# Nanobody design against LptE

The target is the bacterial LPS-assembly lipoprotein LptE.

Target sequence: MKLLSLISLLTLSACGFSPVYGTHSQSAQKSEASATLQQVRITPLANREGQYLRNALIDQFYRNGYPTQPKYQLSIGALSERKTAFDITIDSEATRYQLKISTTLNLVDLASGKNVLKRSIYAVSSYNVLTSEFTTRVSEQNAREAILNDLARQIERQITLYLNQ

Starting nanobody (VHH), numbered sequentially rather than by an antibody scheme: QVQLQESGGGLVQPGGSLRLSCAASGFTSSIDFTRWYRQAPGEEREFVAFIDDDGSFTNYADSVKGRFTISRDNGKNTLYLQMNSLKPEDTAVYFCVAVDSSFDDSWGQGTQVTVSS

This is the structural model for those sequences.
């Protein structure tokens, strides 16, 4: 009787599962994560692709408004792009390309001034070589934007996991 | 590669003021000064103040808030810490931190601040 009560009390204390992993709906978990993510200041990023990524991050992190007293600062390193032929004709001409964009995320805890998370990340997307150079460039840009949106989602997940540990 | 030099430390009476400076050498233009730390004898290194890359955001440890002011001069690649209303508890070696484009921290040798009557 008393031993079972102690075990129940200990198991209630040991119910340390993060709310992020509960039985909540995906929408409820995302709303909780968004409130936590408002504690993060996102630094400016250089170049057109960096600004695109930052805007995607802002859309994800600041659904409940911009931070007024941030507790963390998120910085993103330079975006490194690589393009690789994926499918090749008999004449050795590419018919598809794979894009890869790599970067590093860095999170600083502003209360301690310490780097608390540093991760290398990448995403890939592909596009077809089309009949016109213009339509091929449009497809390439769409693939690039898909990669940047994927990176934004990866960054959100990494930061959310850190903040809810 | 990057060498940081803190300066401006010294002995001061309680209630006094000091201004610390941190300058970098051995670099071109890719170094960003971000933080001050301090370490008292036998203690762990303690955060003091943070400033972001364009100077638009600052943050302070609670123990120094309202007394210390972090600032930067990007034209001189120099980080400052204005310390007012100094207390004996502020006695420590003060270190600045510069960050490179790979998010690697570089630390100076430190400058001693002693607050004693």
């Amino acid at each position: 009787m008393k031993l079972l009560s102690l075990i129940s009390l200990l198991t209630l204390s040991a119910c340390g599962f993060s709310p992020v992993y509960g039985t909540h709906s995906q929408s409820a978990q995302k709303s909780e994560a968004s409130a936590t993510l408002q504690q993060v200041r996102i630094t400016p990023l250089a170049n057109r692709e960096g600004q695109y990524l930052r805007n995607a991050l802002i859309d994800q992190f600041y659904r409940n408004g911009y931070p007024t007293q941030p507790k963390y600062q998120l910085s993103i390193g330079a975006l490194s792009e690589r393009k690789t032929a994926f499918d090749i004709t008999i004449d050795s001409e590419a018919t598809r390309y794979q894009l890869k964009i790599s970067t590093t995320l860095n999170l600083v805890d502003l209360a301690s001034g310490k780097n608390v998370l540093k991760r290398s990340i990448y995403a890939v997307s592909s596009y077809n070589v089309l009949t016109s150079e213009f339509t091929t460039r449009v497809s390439e840009q769409n693939a690039r934007e898909a990669i940047l949106n994927d990176l934004a989602r990866q960054i959100e997940r990494q930061i959310t996991l850190y903040l809810n540990q | 590669q990057v060498q940081l030099q803190e300066s401006g430390g010294g002995l001061v009476q309680p209630g006094g003021s000091l201004r610390l400076s941190c300058a970098a050498s051995g670099f071109t233009s890719s170094i960003d000064f971000t933080r001050w730390y301090r370490q008292a004898p036998g203690e762990e290194r303690e955060f003091v103040a943070f400033i972001d890359d364009d100077g638009s955001f600052t943050n302070y440890a609670d123990s120094v808030k309202g007394r210390f002011t972090i600032s930067r001069d990007n034209g001189k690649n120099t980080l400052y810490l204005q310390m007012n209303s100094l207390k004996p508890e502020d006695t420590a070696v003060y270190f600045c931190v510069a960050v490179d484009s790979s998010f690697d921290d570089s630390w100076g040798q430190g400058t001693q601040v002693t607050v004693s009557s």

All structures and binding outcomes here are computational estimates, and none has been measured.

Step 1. The variant of the binder carrying p.Asp52Asn and p.Asn59Asp is predicted to bind far less tightly than the starting design, which is the first template (the best design so far). In the template's CDR2, Asp52 forms a salt bridge with target Arg41, while Asn59 rests against target Leu110 and hydrogen-bonds to its backbone. The variant cannot be placed reliably, so its contacts are unknown. Asn52 lacks the charge for a salt bridge, and Asp59 cannot donate a side-chain hydrogen bond, so either change could account for the loss. Neither is kept.

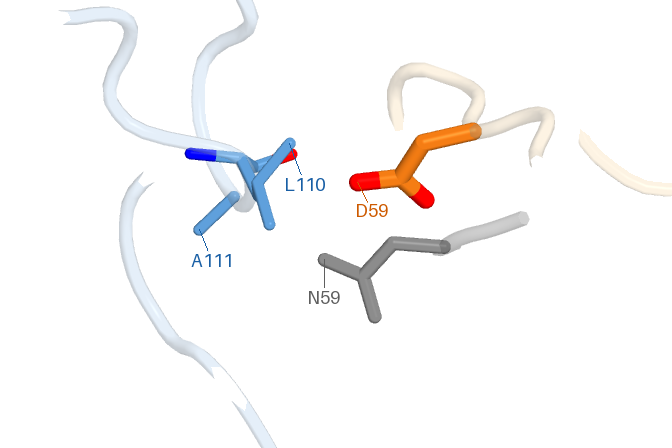
Close-up of p.Asn59Asp with target Leu110 and Ala111, showing the old side chain in gray, the new one in orange and target residues in blue. In every panel, a dashed line is a polar contact in that particular model; the text counts only contacts that most of the models share.

Step 2. For p.Ile31Asp with p.Asp104Glu, the predicted outcome is a large loss of affinity. Binder Ile31, in CDR1, has no consistent contact with the target, whereas Asp104, in CDR3, forms a salt bridge with target Lys118. No dependable binding mode emerges for the variant. Glutamate keeps the charge but holds it one methylene farther out, and Asp31 puts a charge where a hydrophobic side chain sat. The two effects cannot be separated, and the template stays.

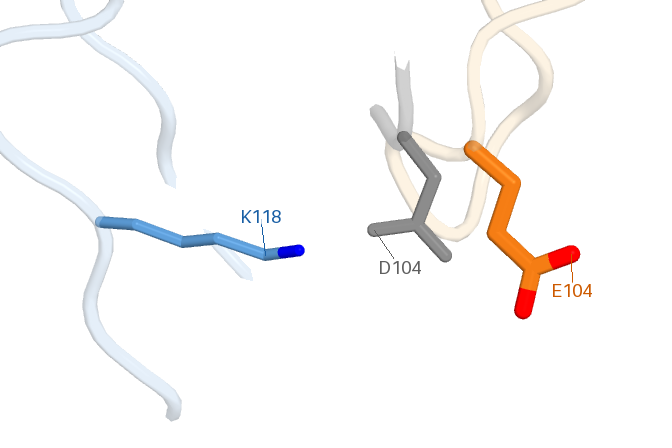
The p.Asp104Glu change beside target Lys118.

Step 3. Together, p.Ser102Asn and p.Asp105Trp give a far worse predicted binder. In the template's CDR3, the backbone of Ser102 hydrogen-bonds to target Lys118, and Asp105 hydrogen-bonds to target Asn115. The variant's position on the target is uncertain. A backbone bond can in principle survive a new side chain, while a bulky indole in place of a small carboxylate may crowd the loop. That makes Trp105 a plausible cause, though it is not tested alone. Both changes are dropped.

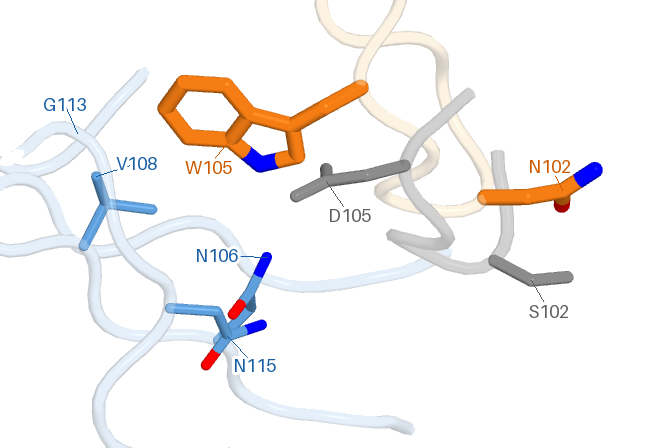
The p.Asp105Trp and p.Ser102Asn changes with target Asn106, Val108, Gly113 and Asn115.

Step 4. Under p.Phe33Pro and p.Val99Ala, the interface is expected to become weaker. Neither binder Phe33, in CDR1, nor Val99, in CDR3, touches the target consistently, and the variant yields no trustworthy complex, so contacts do not explain the result. Proline restricts the backbone and removes an amide hydrogen, which could distort the approach to binder Arg35, an interface residue. The template is unchanged.

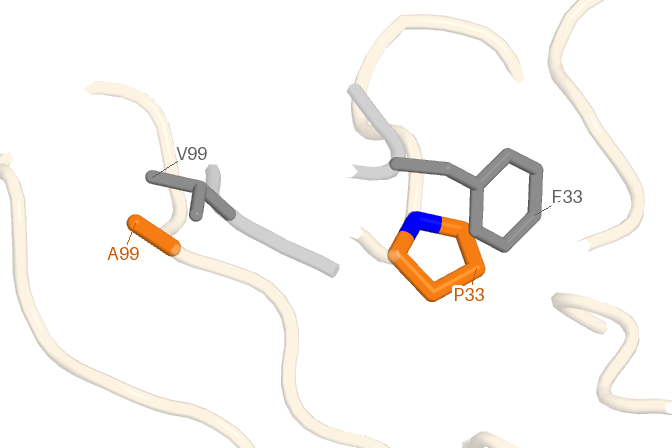
The p.Phe33Pro and p.Val99Ala changes, with no target residue near enough to draw.

Step 5. Predicted binding by the variant with p.Arg35Tyr and p.Ser56Thr trails that of the template by a wide margin. Binder Arg35, in CDR1, lies against target Gly113 and hydrogen-bonds to its backbone, while Ser56, in CDR2, only grazes target Arg41. The variant's contacts cannot be assigned with confidence. A rigid tyrosine ring may be unable to reach the backbone as flexible arginine does, although a cost from Thr56 is not excluded. Neither change is carried forward.

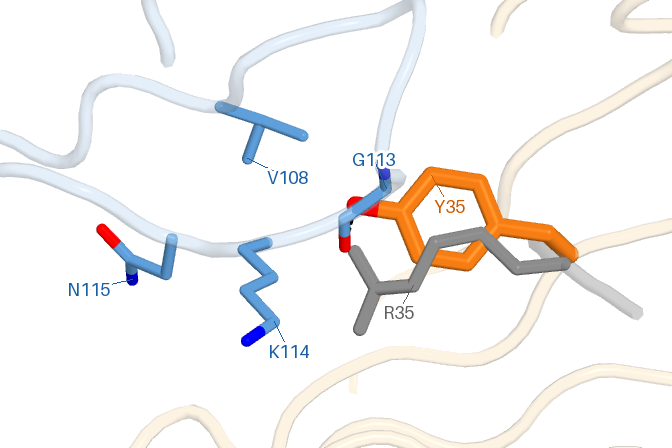
The p.Arg35Tyr change with target Val108, Gly113, Lys114 and Asn115.

Step 6. With p.Ser56Glu in place, the target is predicted to be engaged about as well as by the template. Like the serine before it, binder Glu56 makes only glancing contact with target Arg41. An acid near an arginine might be expected to help, but no salt bridge appears in the model. The template keeps Ser56.

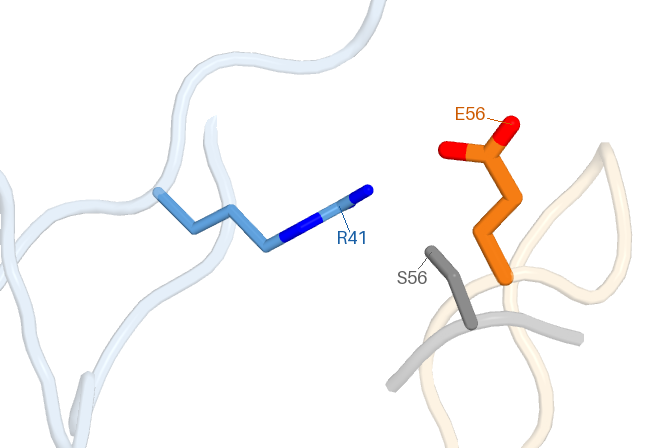
The p.Ser56Glu change beside target Arg41.

Step 7. The variant carrying p.Asp32Asn and p.Phe33Tyr is predicted to bind more tightly than the template. Binder position 32, in CDR1, has no stable target contact before or after. Tyr33, unlike the phenylalanine, hydrogen-bonds to target Asn106 and Asn115 and leans on target Val108. Elsewhere, binder Asp52 gains a hydrogen bond to target Gln73, and binder Phe103 comes against target Lys118. The added hydroxyl suits a patch lined with amides and probably contributes, but Asn32 may also play a part. This variant becomes the template.

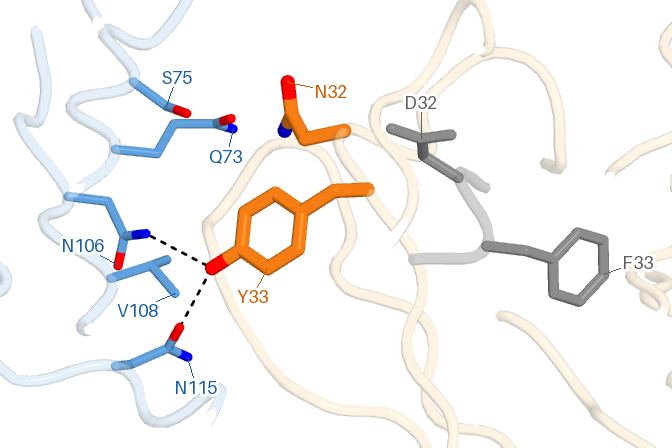
The p.Phe33Tyr and p.Asp32Asn changes, with the old binder laid onto the new pose, among target Gln73, Ser75, Asn106, Val108 and Asn115.

Step 8. For p.Asn59Asp with p.Phe103Ile, the prediction is a large loss of affinity. Binder Asn59 hydrogen-bonds to the backbone of target Leu110. Binder Phe103, in CDR3, spreads across target Ser75, Ile76, Gly77, Thr104, Asn106 and Lys118. The variant has no well-defined placement. Branched isoleucine may cover this surface less well than a flat ring, and Asp59 again removes a hydrogen-bond donor, so both are suspects. The step 7 template stays.

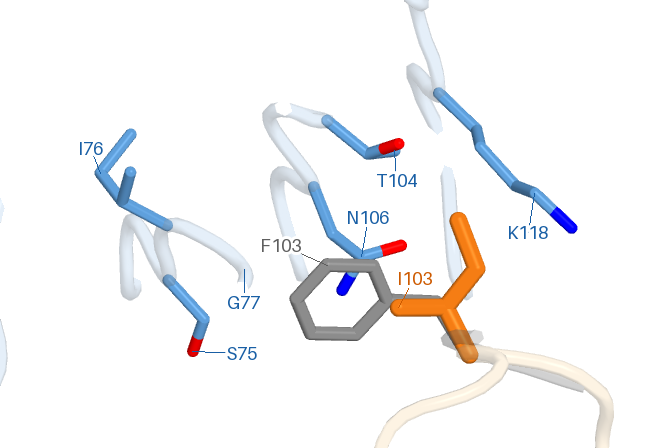
The p.Phe103Ile change, laid onto the earlier design's pose, with target Ser75, Ile76, Gly77, Thr104, Asn106 and Lys118.

Step 9. The pair p.Phe103Gln and p.Asp105Thr makes a much worse binder in the prediction. It removes the ring that covers the target around Ile76 and Thr104, along with the binder carboxylate that hydrogen-bonds to target Asn115. No reliable complex is available to show new contacts. Flexible, polar glutamine is probably a poor substitute for an aromatic face, though Thr105 may share the blame. Both changes are discarded.

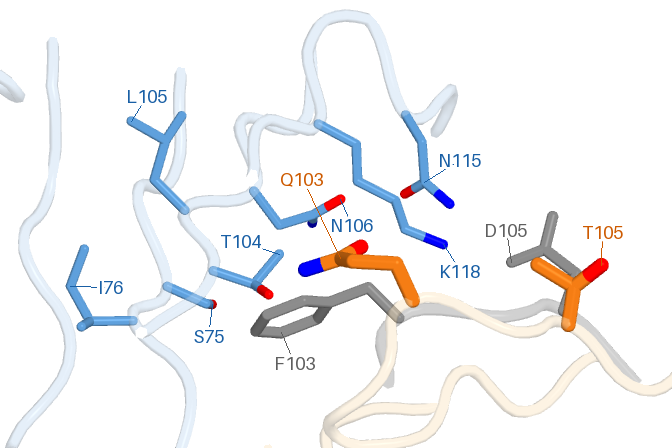
The p.Phe103Gln and p.Asp105Thr changes, laid onto the earlier design's pose, with target residues including Ser75, Ile76, Thr104, Asn106 and Asn115.

Step 10. Under p.Thr34Met and p.Asp104Asn, the interface is expected to become much stronger. Binder position 34, in CDR1, makes no lasting target contact with either side chain. At binder position 104, the salt bridge with target Lys118 becomes a hydrogen bond. Binder Phe103 also loses its contact with that lysine, and binder Asp105 its bond to target Asn115. These contacts do not explain the gain. Position 34 lies where a VHH side chain usually points into the core, so methionine might support CDR1 from within. Both changes enter the template.

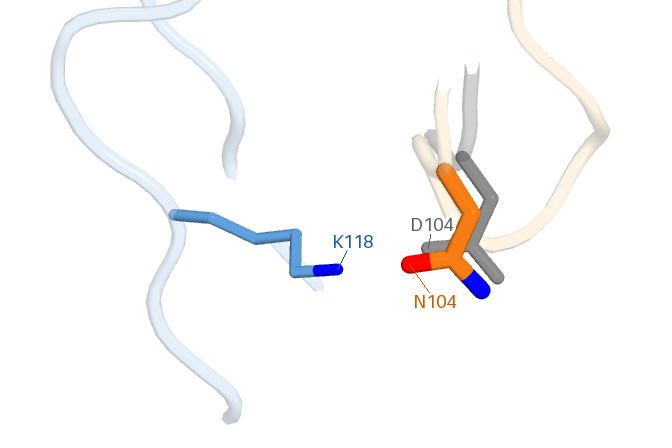
The p.Asp104Asn change beside target Lys118.

Step 11. Computed binding by the p.Ser29Phe variant falls far behind that of the template. Neither serine nor phenylalanine at this CDR1 position holds a contact with the target, so the contacts offer no explanation. One possibility is that the large hydrophobic ring rearranges the loop leading to binder Tyr33 and Arg35. Ser29 is retained.

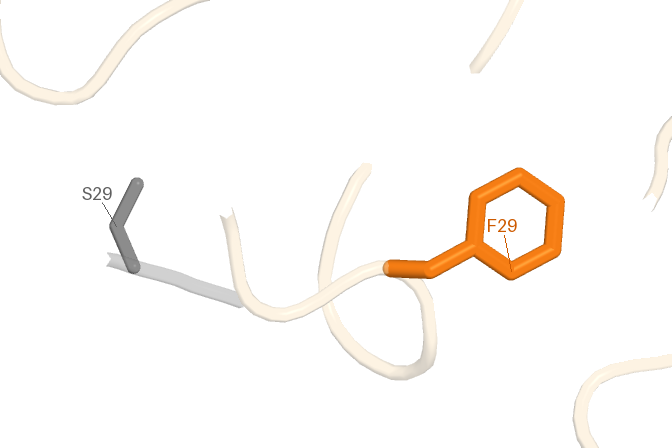
The p.Ser29Phe change, with the old binder laid onto the new pose and no target residue near enough to draw.

Step 12. With p.Val99Ala in place, the target is predicted to be engaged better than by the template. Binder position 99 has no regular target contact before or after, so the effect is presumably indirect, perhaps from giving CDR3 more room to settle. The same change was part of the losing pair in step 4. This points toward Pro33 as the problem there, although the templates differ. Ala99 is carried forward.

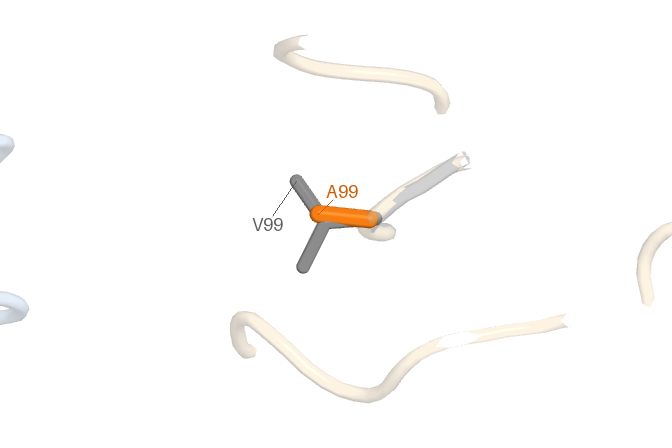
The p.Val99Ala change, with no target residue within drawing range.

Step 13. The p.Ser102Asp variant is predicted to bind about as tightly as the template. Binder Ser102 by now only brushes target Lys118, and Asp102 forms a backbone hydrogen bond to it. The new carboxylate forms no salt bridge, which may be why the added charge brings no clear benefit, much as in step 6. The template keeps Ser102.

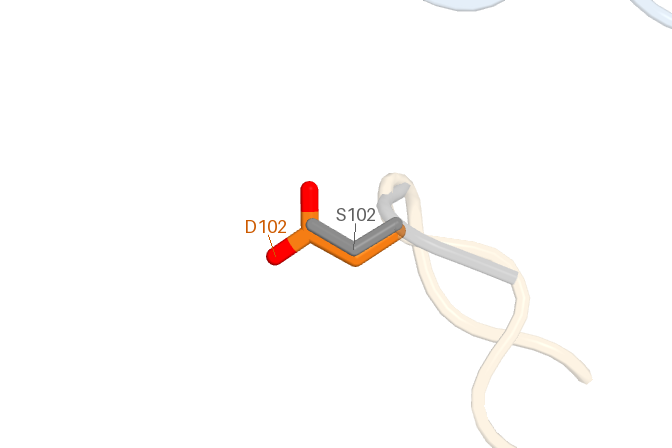
The p.Ser102Asp change, with no target residue close enough to be shown.

Step 14. For p.Phe50His with p.Phe103Tyr, the computed outcome is a steep loss of affinity. Binder Phe50, in CDR2, sits against target Gln73, Val108 and Leu110. Binder Phe103 covers target Ser75 to Gly77, Thr104 and Asn106, and makes a backbone hydrogen bond to target Asn115. The variant cannot be positioned with confidence. Histidine is smaller and more polar, which may suit the valine and leucine poorly, and the hydroxyl of Tyr103 may lack room or a partner. Either could be responsible, and neither is kept.

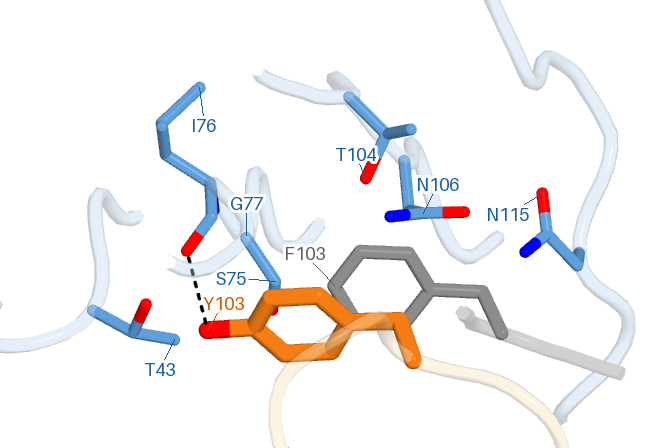
The p.Phe103Tyr change with target residues including Thr43, Ser75, Ile76, Gly77, Thr104 and Asn106.

Step 15. The reversion p.Asn104Asp gives essentially no change in predicted binding. The binder's hydrogen bond to target Lys118 becomes a salt bridge again, so the lysine appears to accept an amide or a carboxylate of this length about equally. The extra attraction may be offset by the cost of stripping water from a charge. By inference, Met34 is the likelier source of the gain in step 10. Asn104 remains in the template.

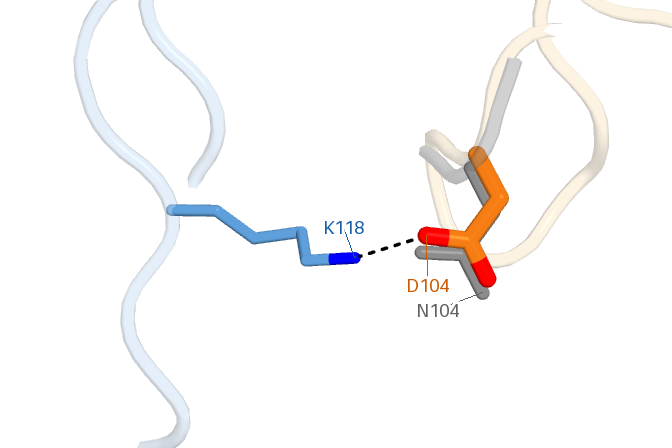
The p.Asn104Asp change beside target Lys118.

Step 16. Under p.Tyr33Arg and p.Asn59Ser, the modelled interface becomes much weaker. Binder Arg33 keeps the hydrogen bond to target Asn106 and the contact with target Val108, but does not lie against Asn106 as tyrosine does. Binder Ser59 preserves the bond to the backbone of target Leu110. Other losses appear across the interface: binder Tyr37 no longer rests on target Gly113, binder Phe50 leaves target Val108, and binder Phe103 loses its backbone bond to target Asn115. This suggests a looser overall fit even though the local hydrogen bonds survive. Neither change is isolated, and both are dropped.

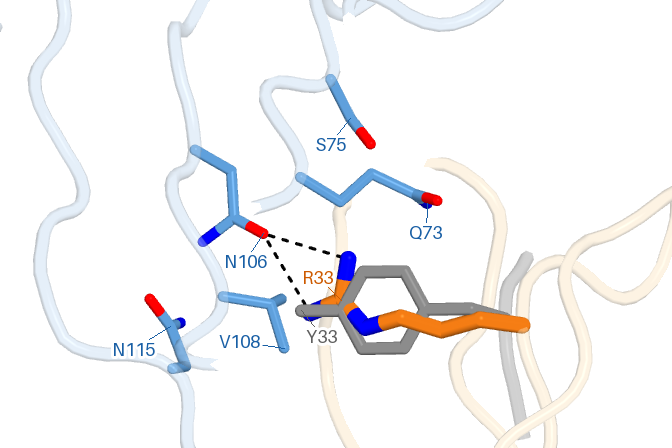
The p.Tyr33Arg change with target Gln73, Ser75, Asn106, Val108 and Asn115.

Step 17. Predicted binding by the p.Tyr33Pro variant lags far behind that of the template. Binder Tyr33 hydrogen-bonds to target Asn106 and lies across both it and target Val108, whereas Pro33 scarcely reaches target Gln73. Losing the ring and its hydroxyl probably explains much of the drop, and proline's backbone constraint may add to it, as suspected in step 4. Tyr33 stays.

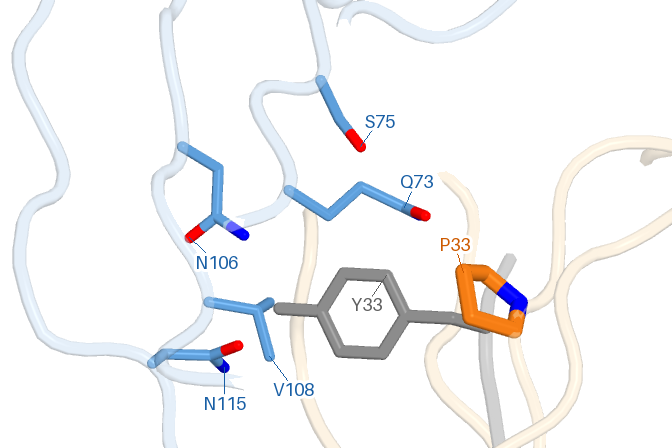
The p.Tyr33Pro change with target Gln73, Ser75, Asn106, Val108 and Asn115.

The best design overall is the template from step 12, which carries p.Asp32Asn, p.Phe33Tyr, p.Thr34Met, p.Val99Ala and p.Asp104Asn. It is predicted to bind far better than the starting design, and its interface is modelled with confidence.

Final sequence: QVQLQESGGGLVQPGGSLRLSCAASGFTSSINYMRWYRQAPGEEREFVAFIDDDGSFTNYADSVKGRFTISRDNGKNTLYLQMNSLKPEDTAVYFCVAADSSFNDSWGQGTQVTVSS

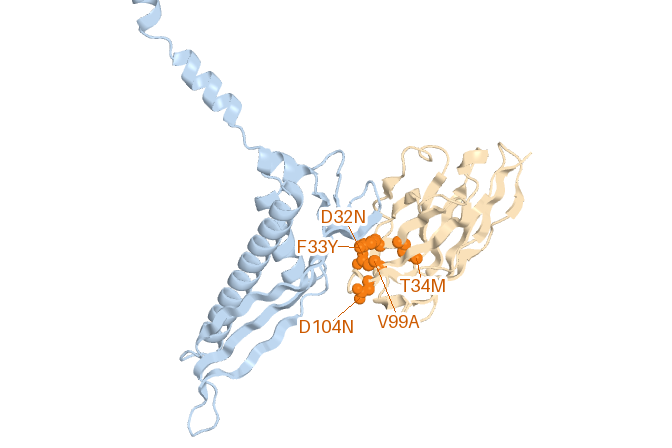
The whole final complex, with the target in pale blue, the binder in pale orange and the side chains that differ from the start as orange spheres.

Against this face of LptE, the predictions favor aromatic side chains laid over the target's strands, with hydrogen bonds around them. Binder position 33 does best with tyrosine among the residues tried, its ring and hydroxyl meeting target Val108 and Asn106. Phenylalanine is favored at binder position 103, over target Ser75 to Gly77, Thr104 and Asn106, and at position 50, against target Gln73, Val108 and Leu110. The evidence for both phenylalanines comes from paired changes.

The target loop from Leu110 to Gly113 is held largely through its backbone, by hydrogen bonds from binder Arg35, Tyr37 and Asn59, with binder Phe47 lying alongside. Target Arg41 meets an acid at binder position 52 and a ring at position 57. Binder Tyr37, Phe47 and Phe57 are never varied, so their roles rest on modelled contacts alone. Binder position 104 can serve target Lys118 with either asparagine or aspartate.

Away from the direct contacts, the predictions favor alanine at binder position 99 and probably methionine at 34. They give no clear reward for extra acids at 56 or 102, and they count heavily against proline at 33 and phenylalanine at 29. Less certainly, since these changes come only in pairs, they also disfavor arginine at 33, aspartate at 59, and replacing binder Arg35, Phe50, Asp52, Phe103 or Asp105.